Editing a minibinder against a Zavarzinia HIRAN domain

The target is a HIRAN domain-containing protein from Zavarzinia, and the sequence used here may be a single domain of it. Its binding site is a group of beta strands with neighboring loops and helices.

Target sequence: MRNVDGSSRQQILTRCRAGDPVELRPEPTNPHDSNAVAVYVSGRQVGYVSRQKAPRILRDIECSRIIFVSVYKVSGGTKEKPSRGIVLYVAVRA

Starting binder, 86 residues: SLTFYAVFANEDPGEEDDDDEEEDEDEDDEDVLKFIASLLESSSSEEEFLEKLREFLRKNGLEDDKDLIEFGKRLIKKYLEAEEEE

This is the structural model for those sequences.
Amino acid sequence: MRNVDGSSRQQILTRCRAGDPVELRPEPTNPHDSNAVAVYVSGRQVGYVSRQKAPRILRDIECSRIIFVSVYKVSGGTKEKPSRGIVLYVAVRA
Amino acid sequence: SLTFYAVFANEDPGEEDDDDEEEDEDEDDEDVLKFIASLLESSSSEEEFLEKLREFLRKNGLEDDKDLIEFGKRLIKKYLEAEEEE
């Protein structure tokens, strides 16, 4: 999938490293999922938070509990699972 | 207090079938993240945190994981910055 500026999300993921800063941007007007949360690394979108985790993320965003979000690791990119995903480390105030 | 959790993210699932295959986070990652969170709260300095983190990694056979050490360095800096803001 490509962003509006033509950049490839899969290619961006190959350059992500553990510890890179992450921005989460809710997309409440997303016609496919009103819980959609876009994931940006270094100003470029790499994908969306999984549907299983999006409600928790939205609650923490709405309650201003998120201190920071960082890349933990990039998953996939193997012959068995060629599509890459990303695992994020979300620090929240309890 | 501070908590951490792992969140999986993938490309836009206009191909939603990938959601099922993208639950590849494993329980070992969760345990590591929880331990790191406890170290952040219990350490009084970056040096103390990193020393304890390296010891943890060594005990678990991960002492060569430079990505986890670098990740930890960035976490403690962010944590101390956030604590200062509060």

The binder's first strand pairs with target backbone along Ile86 to Ala94 and at Tyr48 and Ser50. A long acidic loop follows, and the binder's first and third helices lie against target Tyr72 and Tyr89. All structures and outcomes here are model predictions, untested by experiment.

Edits always refer to the binder. Each design is compared with the working design, meaning the best so far, which at first is the starting binder.

1. What does A6Q/L33M do? Prediction: essentially no change. In the binder's strand, Gln6 rests against target Val87, which alanine only grazed. In the first helix, Met33 keeps leucine's contact with target Tyr89 but loses the backbone hydrogen bond to it and the contact with target Tyr72. Neither edit is kept.

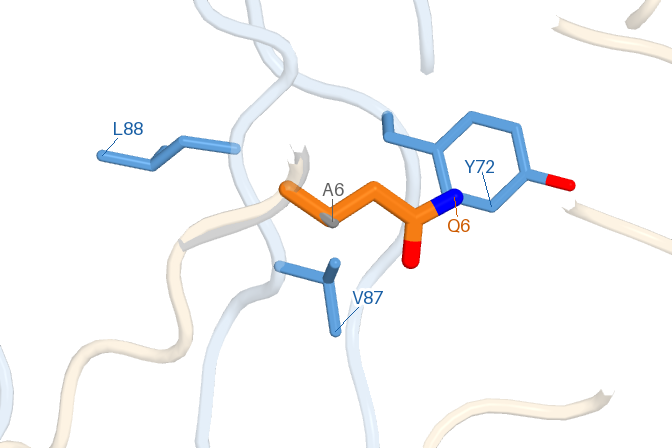
A6Q beside target Tyr72, Val87 and Leu88, with the old side chain in gray, the new one in orange and target residues in blue. Only one of the repeated predictions is pictured each time, with dashes for its possible hydrogen bonds; the description keeps to bonds found in a majority of the models.

2. How does E16H/E21D fare in the acidic loop? Prediction: it comes out level. Binder position 16 gives up a glancing contact with target Arg51, and position 21 picks up one with target Gln52. Neither is firmly engaged, which may explain the indifference. The working design stays.

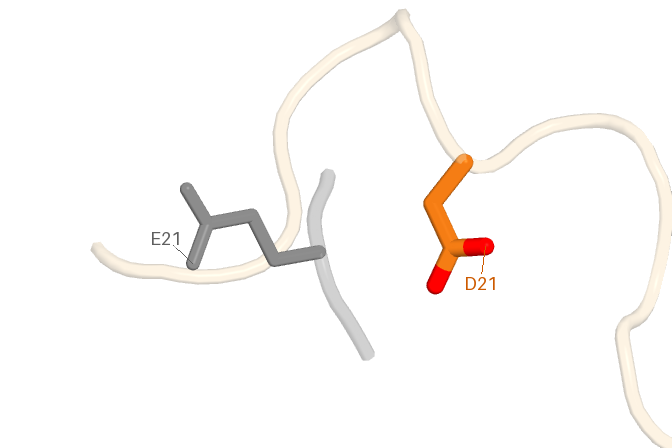
E21D, with the old binder laid onto the new pose and no target residue near enough to draw.

3. What follows from A6N/D29E/L68E? Prediction: a loss, and the edits are dropped. Beforehand, binder Asp29 hydrogen-bonds to target Tyr72 and forms a salt bridge with target Lys73, binder Leu68 leans on the same tyrosine, and Ala6 hardly meets the target. The edited binder cannot be placed reliably, so its contacts offer no explanation.

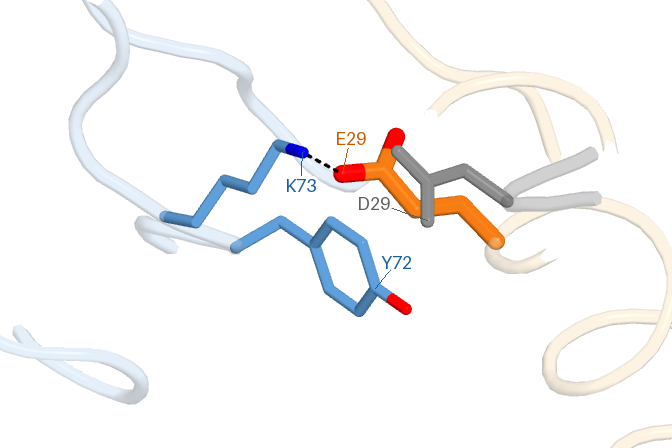
D29E with target Tyr72 and Lys73.

4. Where does E25I/L33M land? Prediction: it comes out ahead and becomes the working design. Binder Glu25, in the loop, had no stable partner, whereas Ile25 meets target Val87, and neighboring binder Asp24 now reaches target Lys73 and Ser75. Met33 reproduces leucine's contacts. The new hydrophobic pairing is a plausible cause, although E25I is not tried alone.

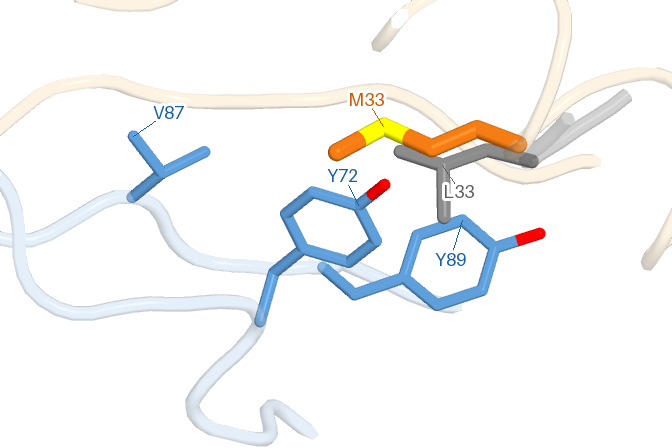
L33M with target Tyr72, Val87 and Tyr89.

5. What is the effect of Y5V/M33W? Prediction: the effect is negative. Binder Tyr5 lies against target Arg56, Ile57, Val90 and Val92 and hydrogen-bonds to target Asp60; valine retains only the backbone pairing. Binder Trp33 adds contacts with target Val87 and Leu88 and a hydrogen bond to target Tyr72. Losing the tyrosine may outweigh these additions, but the edits cannot be separated. Both are discarded.

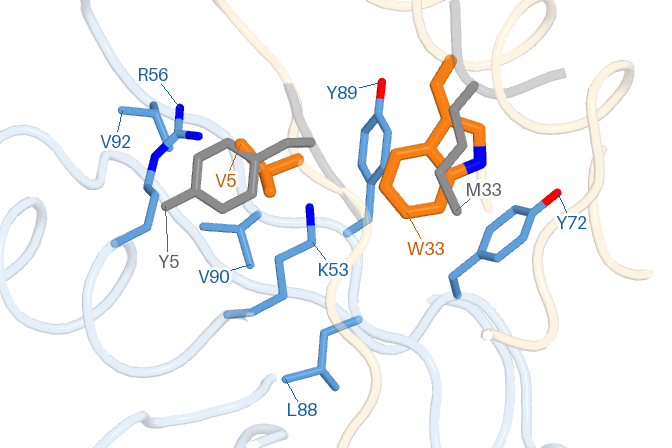
Y5V/M33W among target residues including Arg56, Tyr72, Tyr89, Val90 and Val92.

6. What happens with E70R in the third helix? Prediction: a gain, which is carried forward. The glutamate only skimmed target Ala18. Binder Arg70 hydrogen-bonds to that residue's backbone, forms a salt bridge with target Asp20 and lies along target Arg17. These links appear to outweigh both the closeness of two positive charges and the loss of binder Arg74's salt bridge to the same aspartate.

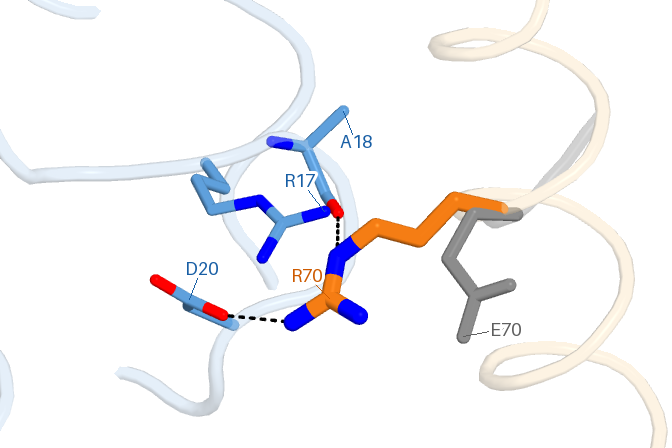
E70R with target Arg17, Ala18 and Asp20.

7. How does A9E/D19K/D29N compare? Prediction: it falls far behind. Binder Glu9 presses against target Gly47, Tyr48 and Ile86 and loses alanine's backbone pairing with Ile86. Binder Asn29 cannot keep the salt bridge to target Lys73, and Lys19 loses a faint contact with target Gln52. A charge crowded into the paired strand could be costly, as could the missing salt bridge. The working design is unchanged.

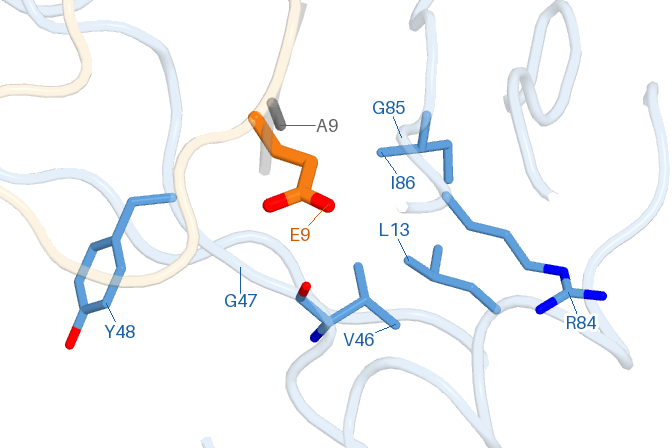
A9E among target residues including Leu13, Gly47, Tyr48 and Ile86.

8. What does F8L do in the strand? Prediction: a loss, so Phe8 stays. Leucine preserves the backbone bond to target Ser50 but lacks the ring's contact with target Gly85. Glycine leaves its backbone exposed, and a flat aromatic ring probably covers that surface better than a branched side chain does.

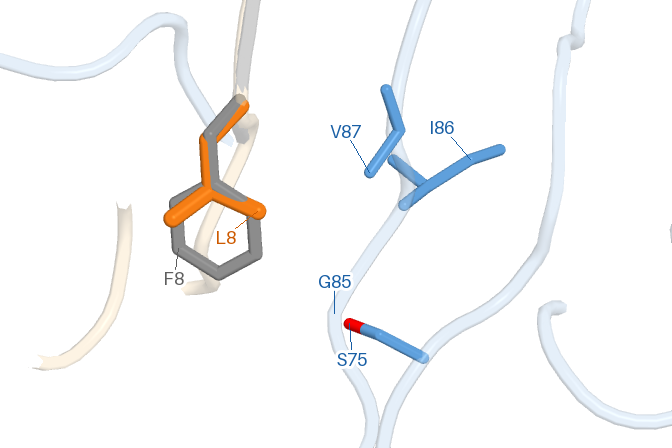
F8L with target Ser75, Gly85, Ile86 and Val87.

9. What comes of F4H/G14N? Prediction: the effect is positive, and both edits are kept. In the strand, His4 holds on to target Tyr89 but lets go of target Ala91, which binder Leu2 now meets. In the loop, Asn14 reaches target His32, where glycine had no lasting contact. Backbone hydrogen bonds to target Tyr89 also disappear, so the contacts do not clearly explain the gain.

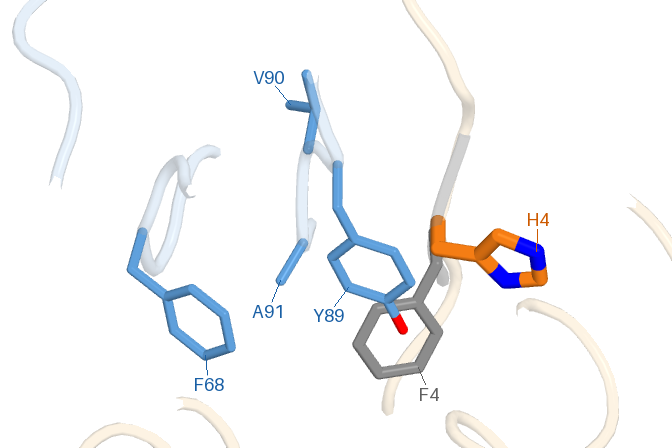
F4H with target Phe68, Tyr89, Val90 and Ala91.

10. How does E15D fare? Prediction: neither a gain nor a loss. This loop position goes from having no regular partner to brushing target Arg51. Keeping the charge at the fringe of the interface seems to change little, and the edit is not adopted.

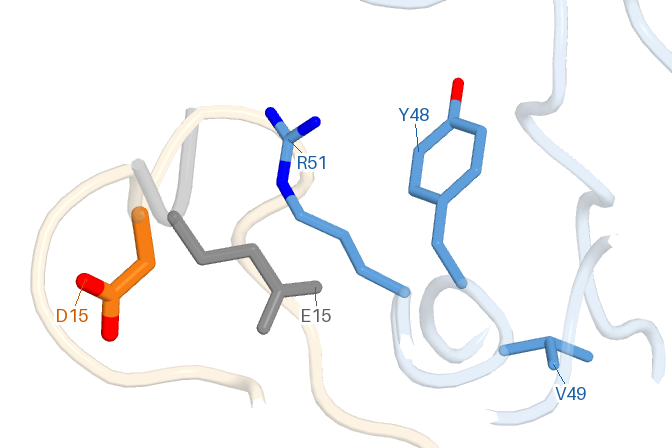
E15D with target Tyr48, Val49 and Arg51.

11. Where does H4L/F71Y land? Prediction: a large loss, and neither edit is kept. Binder Leu4 regains contact with target Ala91. In the third helix, Tyr71 touches target Gly19 but loses phenylalanine's contacts with target Val71 and Tyr72, while binder Arg70 loses its salt bridge. The added hydroxyl may shift the ring out of a snug position, though H4L could share the blame.

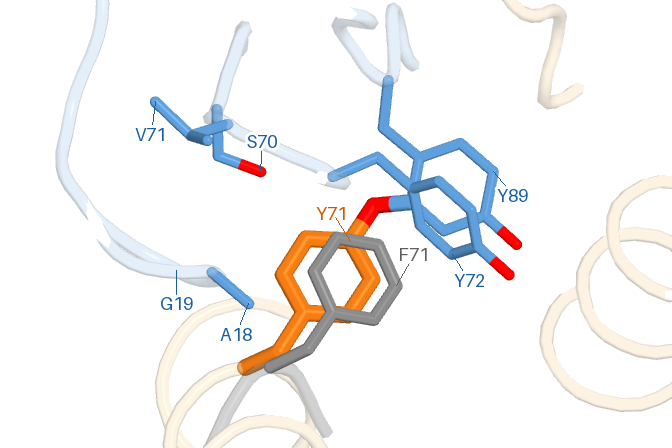
F71Y among target residues including Ala18, Gly19, Val71, Tyr72 and Tyr89.

12. What is the effect of T3N/L75N? Prediction: this design comes out ahead and takes over as the working design. Binder Asn3 keeps its backbone pairing with target Val92 but sheds threonine's packing. In the third helix, Asn75 stays against target Phe68 and trades contact with target Tyr89 for a hydrogen bond to target Ser70. Binder Tyr79 also settles against that phenylalanine. Giving the serine a polar partner may help, but neither edit is isolated.

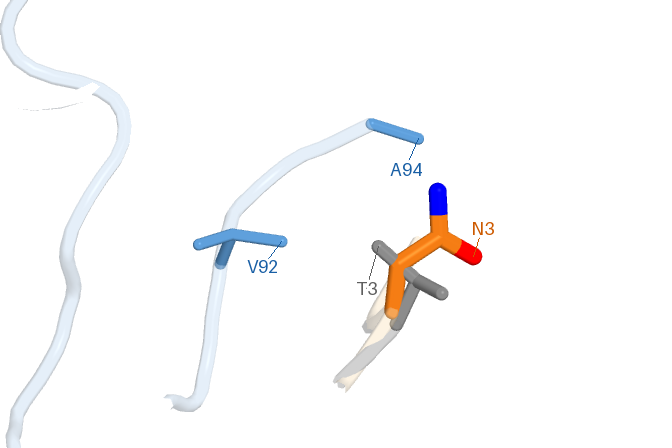
T3N with target Val92 and Ala94.

13. What follows from I25V/R74I? Prediction: the effect is negative, so the working design stands. Binder Val25 still meets target Val87, with a smaller side chain. Binder Ile74 remains against target Gly19 but cannot make arginine's hydrogen bond to its backbone. These contacts alone do not settle which change matters.

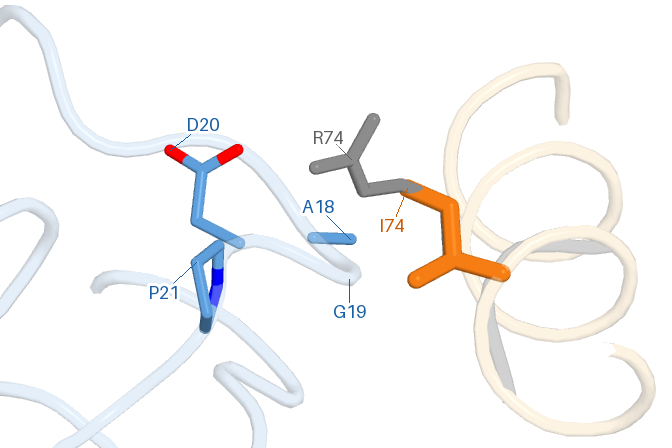
R74I with target Ala18, Gly19, Asp20 and Pro21.

14. How does N10L/A37T/E51R compare? Prediction: a gain, and all three edits go forward. Binder Leu10 keeps the backbone pairing with target Tyr48. In the first helix, Thr37 hydrogen-bonds to target Tyr89, which alanine scarcely reached. Binder position 51, in the second helix, has no persistent target contact before or after. The new hydrogen bond is the most visible explanation, but its share is unknown.

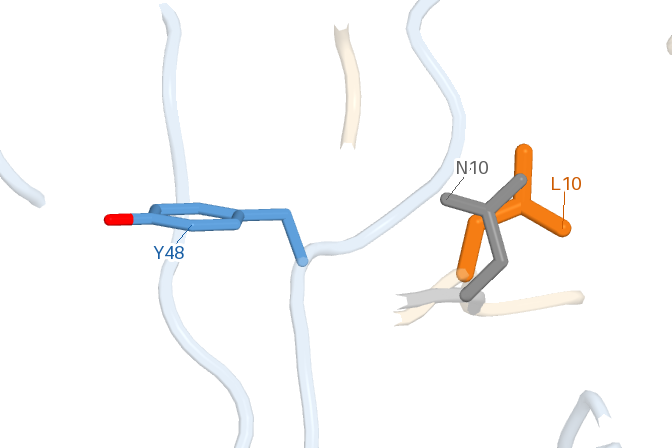
N10L with target Tyr48.

15. What happens with S1V/A9M/D20S? Prediction: the effect is strongly negative, and the edits are dropped. Binder Val1 adds packing against target Ala94, and Ser20 just grazes target Lys81. Met9 keeps alanine's backbone bond and pushes in among target residues including Leu13, Val39, Val46 and Tyr48. Next door, binder Phe8 shifts from target Gly85 and Ile86 to Val87. As with Glu9, bulk here may distort the strand's fit despite the added contacts.

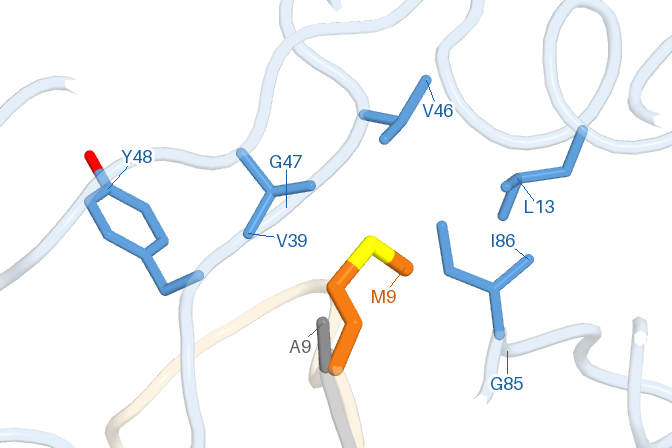
A9M among target residues including Leu13, Val39, Val46, Tyr48 and Ile86.

16. What does E23Y do? Prediction: no real change. Neither glutamate nor tyrosine at this loop position stays in touch with the target, so the ring presumably has nothing to contribute. The working design keeps Glu23.

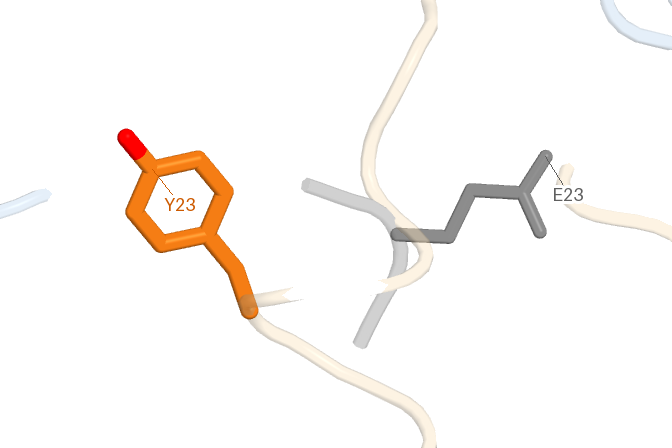
E23Y, with the old binder overlaid on the new pose and no target residue within drawing range.

17. What comes of R74E? Prediction: it is about even with the working design, which keeps Arg74. Glutamate still lies against target Gly19 but loses the hydrogen bond to its backbone. That bond and the positive charge therefore look dispensable. The loss in design 13 more likely reflects the shorter Val25 or some other property of Ile74.

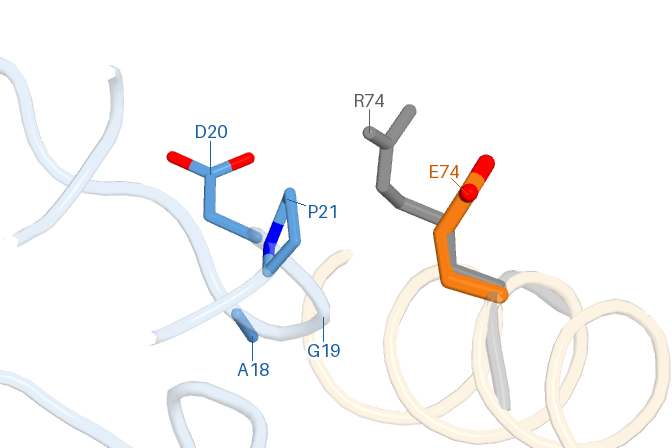
R74E with target Ala18, Gly19, Asp20 and Pro21.

The best overall is design 14, which comes out far ahead of the starting binder in the prediction and has a confidently modelled interface. It carries T3N/F4H/N10L/G14N/E25I/L33M/A37T/E51R/E70R/L75N.

Final sequence: SLNHYAVFALEDPNEEDDDDEEEDIDEDDEDVMKFITSLLESSSSEEEFLRKLREFLRKNGLEDDKDLIRFGKRNIKKYLEAEEEE

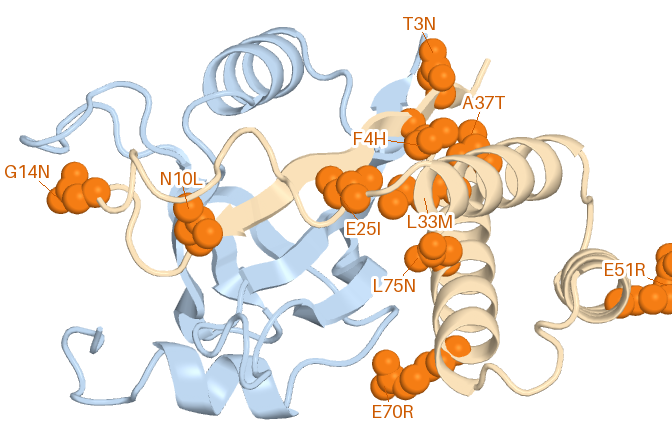
The whole final complex, with the target in pale blue, the binder in pale orange and side chains that differ from the start as orange spheres.

What does this target want from a binder? The predictions favor a strand that pairs with the target backbone across binder positions 1 to 10. Along it they favor tyrosine at 5, reaching target Asp60, an aromatic ring at 8, over target Gly85, and a small residue at 9. Only position 8 among these is edited alone. Binder Val7 and Glu11 also make broad modelled contacts but are never varied.

Beyond the strand, the favored designs place isoleucine at 25 against target Val87, aspartate at 29 beside target Tyr72 and Lys73, and methionine or leucine at 33 and phenylalanine at 71 against target Tyr72 and Tyr89. Arginine at 70, facing target Asp20, is the one predicted gain traced to a single edit. Small hydrogen-bonding residues at 37 and 75, facing target Tyr89 and Ser70 respectively, appear in gains shared with other edits.

The predictions argue against bulk or charge at 9 and against removing the rings at 5 or 8. Replacing binder Asp29, shortening Ile25 and adding a hydroxyl at 71 also accompany losses, always alongside other edits. The changes tried at loop positions 15, 16, 21 and 23, which hardly engage the target, make little predicted difference.